# Side-chain swaps in a minibinder against a Peptostreptococcus Rrf2 family transcriptional regulator

Target, the Rrf2 family regulator: MQLNITTDYAIRIVLYLSTNMDEFVSTKELSDNLSISRAYVTKIVKILEKNNLVTIMRGNKGGVALKKEPSKISILEVISIMESTIKINRCLEEDKYCSADRSDYCKVNKMYLKIQKQLEEELSSTTVDTLI

Starting minibinder, 92 residues: GEEEKDEEIDDILEDYMDYDVNPFDPEKVMEALIEVFFKKLGVDEESSPEERKEFENFYEALKKLDENELELFYELLDNFVEKVIELYLERQ

The predicted pose of the binder on its target:
Amino acid sequence: MQLNITTDYAIRIVLYLSTNMDEFVSTKELSDNLSISRAYVTKIVKILEKNNLVTIMRGNKGGVALKKEPSKISILEVISIMESTIKINRCLEEDKYCSADRSDYCKVNKMYLKIQKQLEEELSSTTVDTLI
Amino acid sequence: GEEEKDEEIDDILEDYMDYDVNPFDPEKVMEALIEVFFKKLGVDEESSPEERKEFENFYEALKKLDENELELFYELLDNFVEKVIELYLERQ
């Protein structure tokens, strides 16, 4: 699984905000410090706001601030907001029936489901505060 | 000055932020931002020969992009916004 570059940018933004919890951080400051275009930062923070991760304050001296403590934001949450899927295999997204009498294909799919569950558990247990 | 330019960019981007467009769709992102220029500043490619040239430069740069160069699209967009606002402020 390879995350979109936009997801990487969203994680960078959240980490930066987590070290600046007491202030609203301007989109210019985010852009300059993270080397992400201002227009792109603007849209990413809007996505994060729609999903209740940040608060945006408009106007002079406005900016962006985390809406939750870093210890309460999992990496899985950020990735899930920015990615259309986190499935490691395409067949995990399709509605395929697997009976108990099925062959090696059923066992392969069950192996993928097990790995997917472990991946999601690791990502959900990793919070922003542990990465700063 | 640079401070005045940055404030105007912030104002434009605040209005742009409210457009419900897919940020992964460069055409829709571009259309939204150009709409904000017109509604907020009264600026479009007919406003002056200098603005027309900047719009043309931007469109020509976009023609050279591959479909998967979203990061470069946003860098070009930032440059375009900055140059249009510079020209607008010079006329004030």

The site centers on the target's Ser37 and the helix that follows it, which presents Arg38, Ala39, Tyr40, Thr42, Lys43 and Lys46. Target Tyr9 and a loop carrying Arg58, Gly59 and Asn60 flank it. The starting binder meets this basic surface mainly with its first and fourth helices.

Nothing here is measured in a laboratory: every structure and every outcome is computed. Each trial alters the working design, meaning the best so far, and is compared with it.

## Trial 1: positions 7 and 90

With tyrosine in place of Glu7 and alanine in place of Glu90, the binder ranks worse. Position 7 in helix 1 and position 90 in helix 4 have no lasting contact with the target before or after, yet the binder docks differently. Direct contacts do not explain the result, and the starting sequence remains the working design.

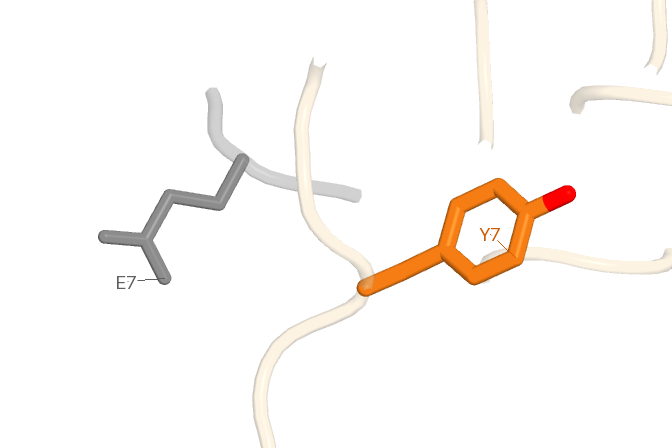
Tyrosine in place of Glu7, with the old binder overlaid on the new pose and no target residue near enough to draw; close-ups show old side chains in gray, new ones in orange and target residues in blue. Here and below, any dashes link polar atoms that lie close in one sampled model; the discussion ignores those that don't recur across predictions.

## Trial 2: position 78

Glutamate in place of Asp78 is computed to be favorable. From helix 4, the aspartate rests against target Ser37 and Arg38 and hydrogen-bonds to the backbone of Arg38 and Ala39. Those two residues begin a helix, where exposed backbone NH groups typically welcome an oxygen acceptor. Glutamate, one methylene longer, keeps these bonds and the Arg38 packing but leaves Ser37.

Helix 1 adjusts as well. Binder Asp6 trades its contact with target Lys28 for closer engagement of Arg38, and binder Glu7 reaches target Gly59, while binder Leu13 and Glu14 lose contacts with target Arg38 and Gly59, respectively. The benefit may come from this resettling. Glu78 enters the working design.

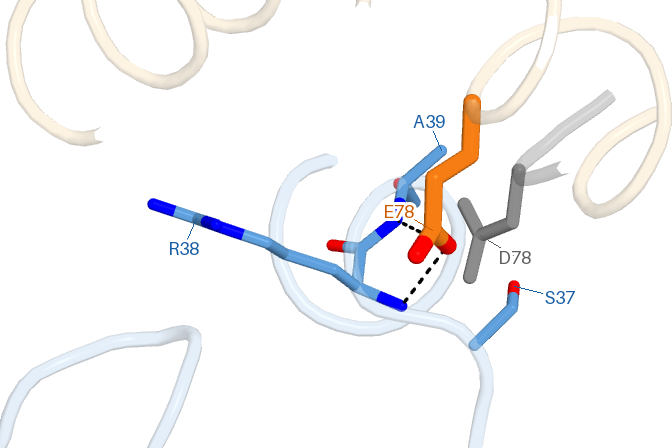
Glutamate in place of Asp78, beside target Ser37, Arg38 and Ala39.

## Trial 3: positions 74 and 75

Phenylalanine in place of Tyr74, together with lysine in place of Glu75, underperforms in silico by a wide margin. In helix 4, Tyr74 lies against target Ala39, Tyr40 and Lys43, whereas Glu75 only grazes target Ser37. The variant cannot be placed reliably on the target. Losing the tyrosine hydroxyl could matter, as could bringing a positive charge toward a basic surface, but the two effects are not separated. Neither swap is kept.

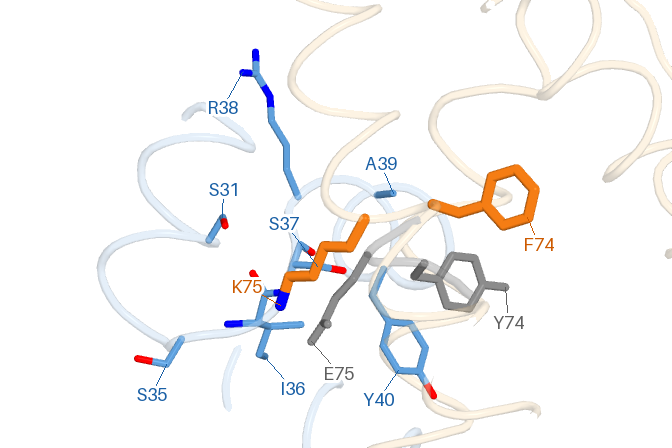
Phenylalanine in place of Tyr74 and lysine in place of Glu75, overlaid on the earlier pose near target Ser37 to Tyr40.

## Trial 4: positions 7 and 75

Leucine in place of both Glu7 and Glu75 makes the design much less likely to bind, by the model. Binder Glu7 lies along target Gly59 and Asn60 and hydrogen-bonds to the Asn60 backbone, which a leucine side chain cannot do. The binder moves to another pose, with neither leucine in sustained contact. As in trial 1, two negative charges are removed, possibly reducing attraction to the site. Both glutamates stay.

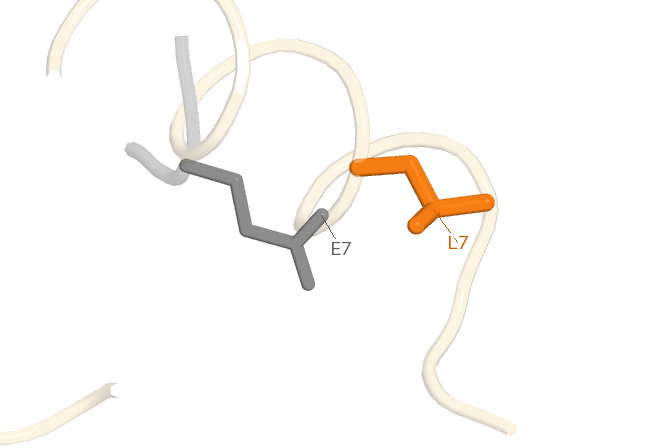
Leucine in place of Glu7, with the old binder overlaid on the new pose and no target residue in drawing range.

## Trial 5: positions 6 and 71

Leucine in place of Asp6 and threonine in place of Glu71 are together predicted to destabilize the complex greatly. Asp6, in helix 1, forms a salt bridge with target Arg38. Glu71, in helix 4, hydrogen-bonds to target Tyr9 and leans on both Tyr9 and Tyr40. Neither replacement engages the target in the altered pose. Leucine has no charge to offer and threonine may be too short, so either could be responsible. The working design is unchanged.

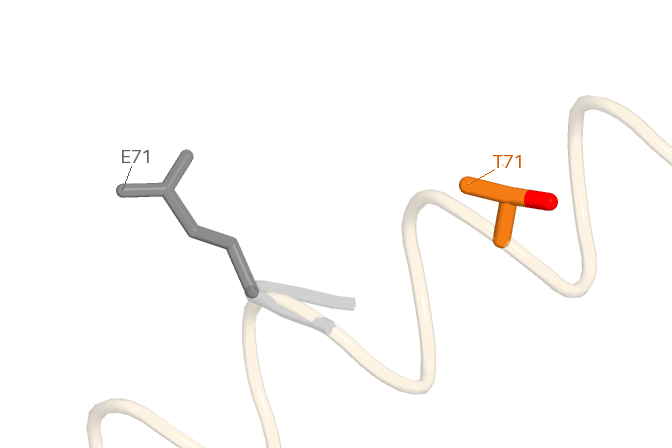
Threonine in place of Glu71, with the old binder superposed on the new pose and no target residue close enough to show.

## Trial 6: position 13

Serine in place of Leu13 is computed to be unfavorable. The leucine extends from helix 1 onto target Ala39 and Thr42, while the serine holds no contact and the binder sits differently. This lone swap suggests that the target's methyl groups here need a nonpolar partner with some reach. Leu13 is retained.

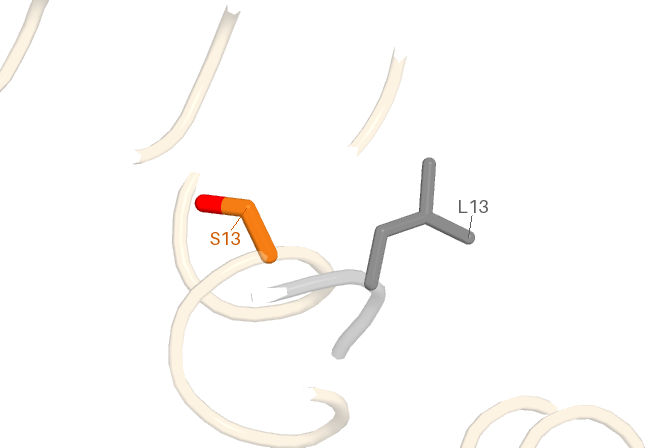
Serine in place of Leu13, with the old binder overlaid on the new pose and no target residue within drawing distance.

## Trial 7: positions 71 and 78

With alanine in place of Glu71 and aspartate in place of Glu78, the design ranks far worse. Alanine loses the hydrogen bond to target Tyr9 and only brushes Tyr9 and Tyr40. Asp78 resumes its original contacts, and helix 1 reverses the adjustments of trial 2. That trial already ranks aspartate below glutamate, so the loss cannot all be assigned to position 71, although the missing tyrosine contacts plausibly contribute. Both swaps are dropped.

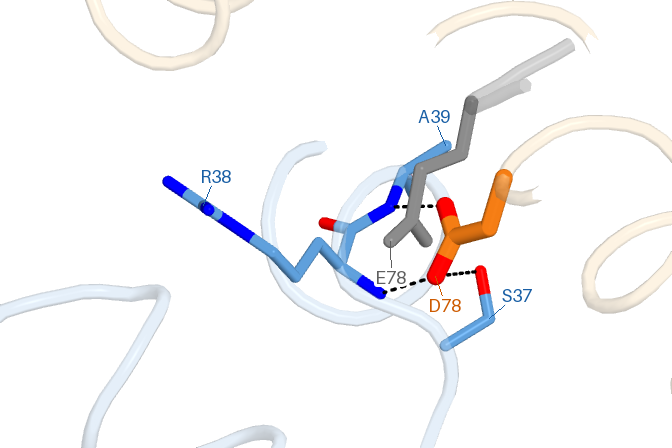
Aspartate in place of Glu78, next to target Ser37, Arg38 and Ala39.

## Trial 8: positions 10 and 15

Leucine in place of Asp10, paired with asparagine in place of Asp15, is computed to be strongly unfavorable. Both aspartates belong to helix 1. Asp10 forms a salt bridge with target Arg38 and a hydrogen bond with Thr27, and Asp15 pairs with target Arg58. The neutral replacements keep none of these contacts, and the pose changes. Each arginine loses a counter-charge, which is a likely cause. The aspartates remain.

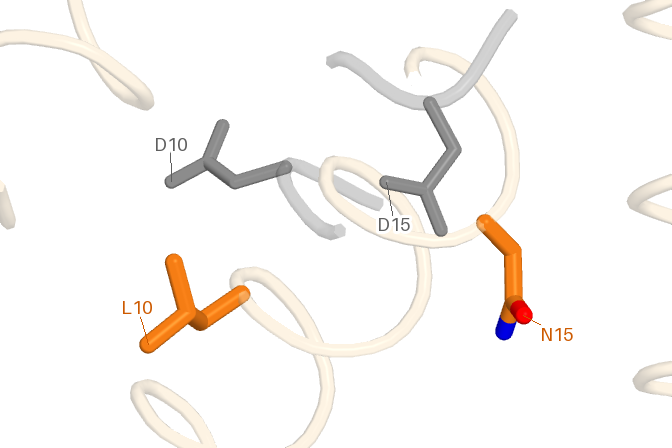
Leucine in place of Asp10 and asparagine in place of Asp15, with the old binder overlaid on the new pose and no target residue near enough to draw.

## Trial 9: positions 7 and 78

Serine in place of Glu7 and leucine in place of Glu78 leave the design far less likely to bind, by the model. No dependable pose emerges. Leucine has no side-chain oxygen to accept hydrogen bonds from the backbone of target Arg38 and Ala39, and serine may fall short of target Gly59 and Asn60. Their separate shares are unknown, and neither is carried forward.

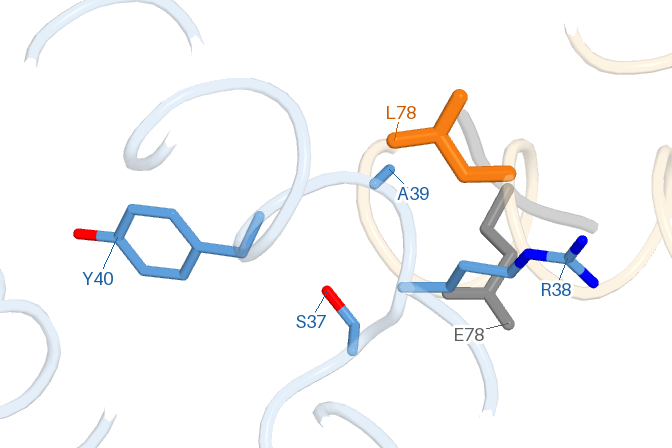
Leucine in place of Glu78, overlaid on the earlier pose beside target Ser37 to Tyr40.

## Trial 10: position 46

Serine in place of Glu46 leaves the ranking essentially unchanged. This binder loop position makes no persistent contact with the target as either residue, which fits the neutral result. The working design keeps Glu46.

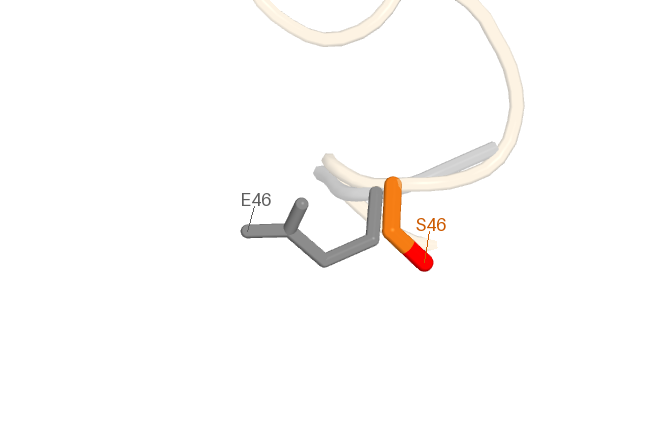
Serine in place of binder Glu46, with no target residue close enough to appear.

## Trial 11: position 11

Glutamate in place of Asp11 performs about equally in silico. The helix 1 aspartate forms a salt bridge with target Arg58, whereas glutamate merely skims Arg58 and Gly59. Binder Glu7 also loses its hydrogen bond to target Asn60. These contacts appear dispensable, perhaps because the charge is conserved and binder Glu14 and Asp15 also pair with Arg58. Asp11 stays.

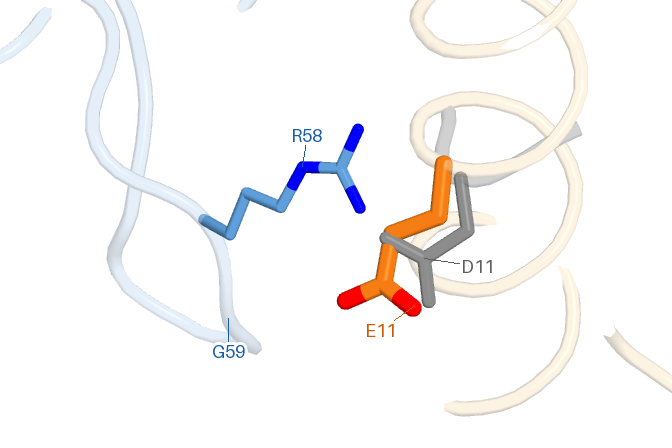
Glutamate in place of Asp11, near target Arg58 and Gly59.

## Trial 12: positions 14 and 78

The variant with tyrosine in place of Glu14 and serine in place of Glu78 outperforms the working design in silico. Glu14, in helix 1, contacts only target Arg58. Tyrosine gives up that salt bridge but lies against target Thr42, Lys46, Ile56 and Arg58, whose aliphatic portions suit an aromatic ring.

Serine at 78 no longer packs against target Arg38, yet it preserves the hydrogen bonds to the Arg38 and Ala39 backbone. Binder Leu13 gains contact with target Arg38, and binder Met17 with target Ala39. Broader packing is a plausible source of the gain, though neither swap is tested alone. Both join the working design.

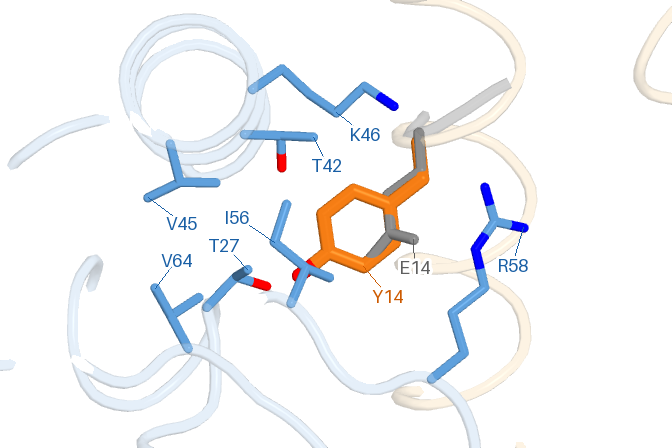
Tyrosine in place of Glu14, among target residues including Thr42, Lys46, Ile56 and Arg58.

## Trial 13: position 6

Arginine in place of Asp6 is predicted to destabilize the complex severely. The aspartate holds target Arg38 through a salt bridge, packing and a backbone hydrogen bond. With arginine, the model finds no convincing arrangement of the two chains. The likely reason is that an attractive charge pair becomes a repulsive one, with added bulk besides. Asp6 is kept.

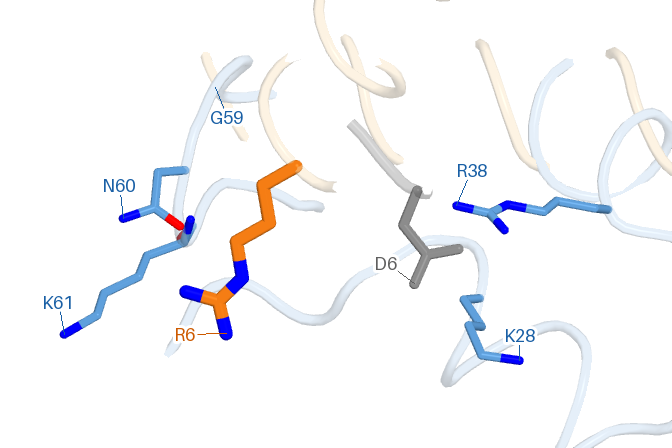
Arginine in place of Asp6, overlaid on the earlier pose near target Lys28, Arg38 and Gly59 to Lys61.

## Trial 14: positions 9 and 18

With tyrosine in place of Ile9 and alanine in place of Asp18, the binder ranks much worse. In helix 1 of the working design, Ile9 rests on target Arg38 and Asp18 forms a salt bridge with target Lys46. The variant's placement is too uncertain to give new contacts. The larger ring may crowd Arg38, and alanine cannot pair with the lysine. Neither swap is adopted.

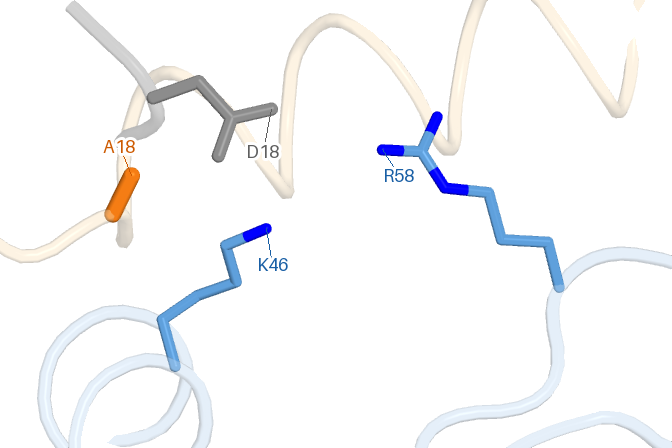
Alanine in place of Asp18, overlaid on the earlier pose with target Lys46 and Arg58.

## Trial 15: positions 15 and 78

Glutamate in place of Asp15, combined with tryptophan in place of Ser78, underperforms heavily in silico. No reliable pose results. Glutamate retains the charge that pairs with target Arg58, while tryptophan is bulky and lacks serine's acceptor for the backbone of target Arg38 and Ala39. Chemistry makes tryptophan the likelier cause, but the trial does not isolate it. The working design stands.

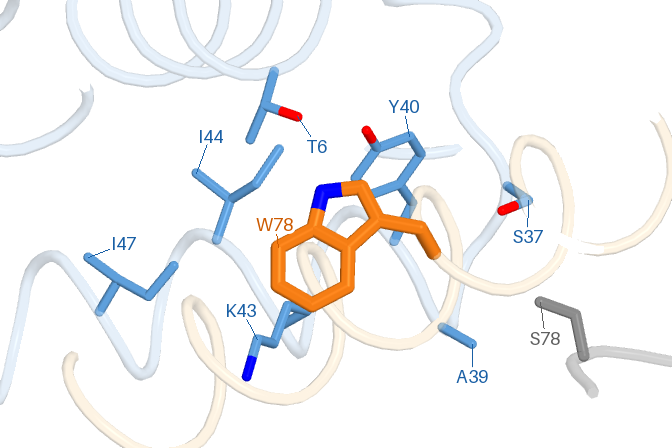
Tryptophan in place of Ser78, overlaid on the earlier pose among target residues including Ser37, Ala39, Tyr40 and Lys43.

## Trial 16: positions 71 and 75

Arginine in place of Glu71 and aspartate in place of Glu75 are jointly computed to be highly unfavorable. Glu71 engages target Tyr9 and Tyr40, while Glu75 hardly reaches target Ser37, and the variant has no well-defined docking. Reversing the charge at 71 probably disturbs more than shortening the side chain at 75. This agrees with trials 5 and 7, although each also carries a second swap. Both glutamates are retained.

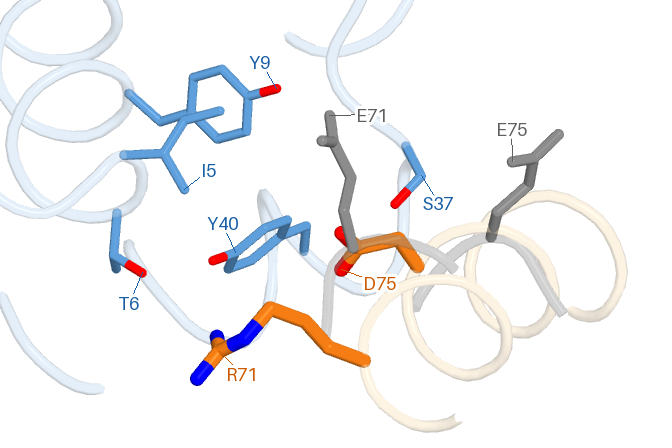
Arginine in place of Glu71 and aspartate in place of Glu75, overlaid on the earlier pose near target Tyr9, Ser37 and Tyr40.

## The final design and what the target favors

The best design is that of trial 12, with tyrosine in place of Glu14 and serine in place of the original Asp78. It ranks far better than the start, and its interface is predicted with confidence.

Final sequence: GEEEKDEEIDDILYDYMDYDVNPFDPEKVMEALIEVFFKKLGVDEESSPEERKEFENFYEALKKLDENELELFYELLSNFVEKVIELYLERQ

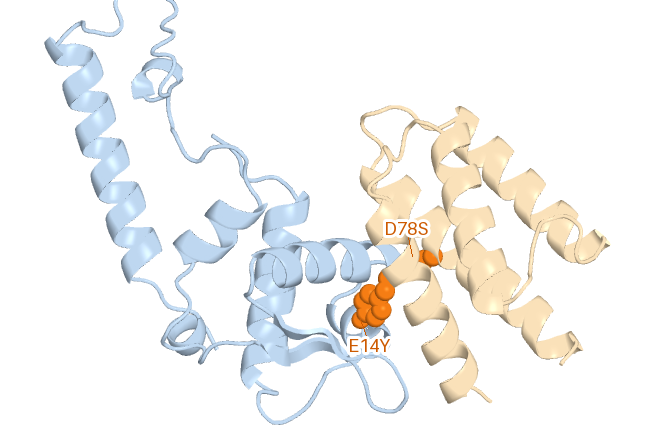
The whole final complex, with the target in pale blue, the binder in pale orange and side chains that differ from the start as orange spheres.

The predictions favor an acidic helix 1 facing the target's basic residues. Binder Asp6 and Asp10 pair with target Arg38, Asp11 and Asp15 with target Arg58, and Asp18 with target Lys46, while Asp20 in the adjoining loop meets target Lys43. Among these charges, the modelled interface relies on nonpolar or aromatic side chains. Binder Ile9, Leu13, Tyr14 and Met17 cover the target helix from Arg38 to Lys46, with the tyrosine extending to target Ile56 and Arg58.

On helix 4, the predictions favor a hydrogen-bond acceptor at position 78 for the backbone of target Arg38 and Ala39. Glutamate ranks above aspartate there, and serine serves in combination with Tyr14. They also favor keeping Glu71 against target Tyr9 and Tyr74 against target Ala39, Tyr40 and Lys43, though that evidence comes from paired swaps.

The clearest changes to avoid are arginine at binder position 6 and a small polar residue at 13. Paired swaps also argue against leucine or tryptophan at 78 and against neutralizing several acids near the site at once. Glutamate at 11 and serine at 46 are tolerated without predicted gain.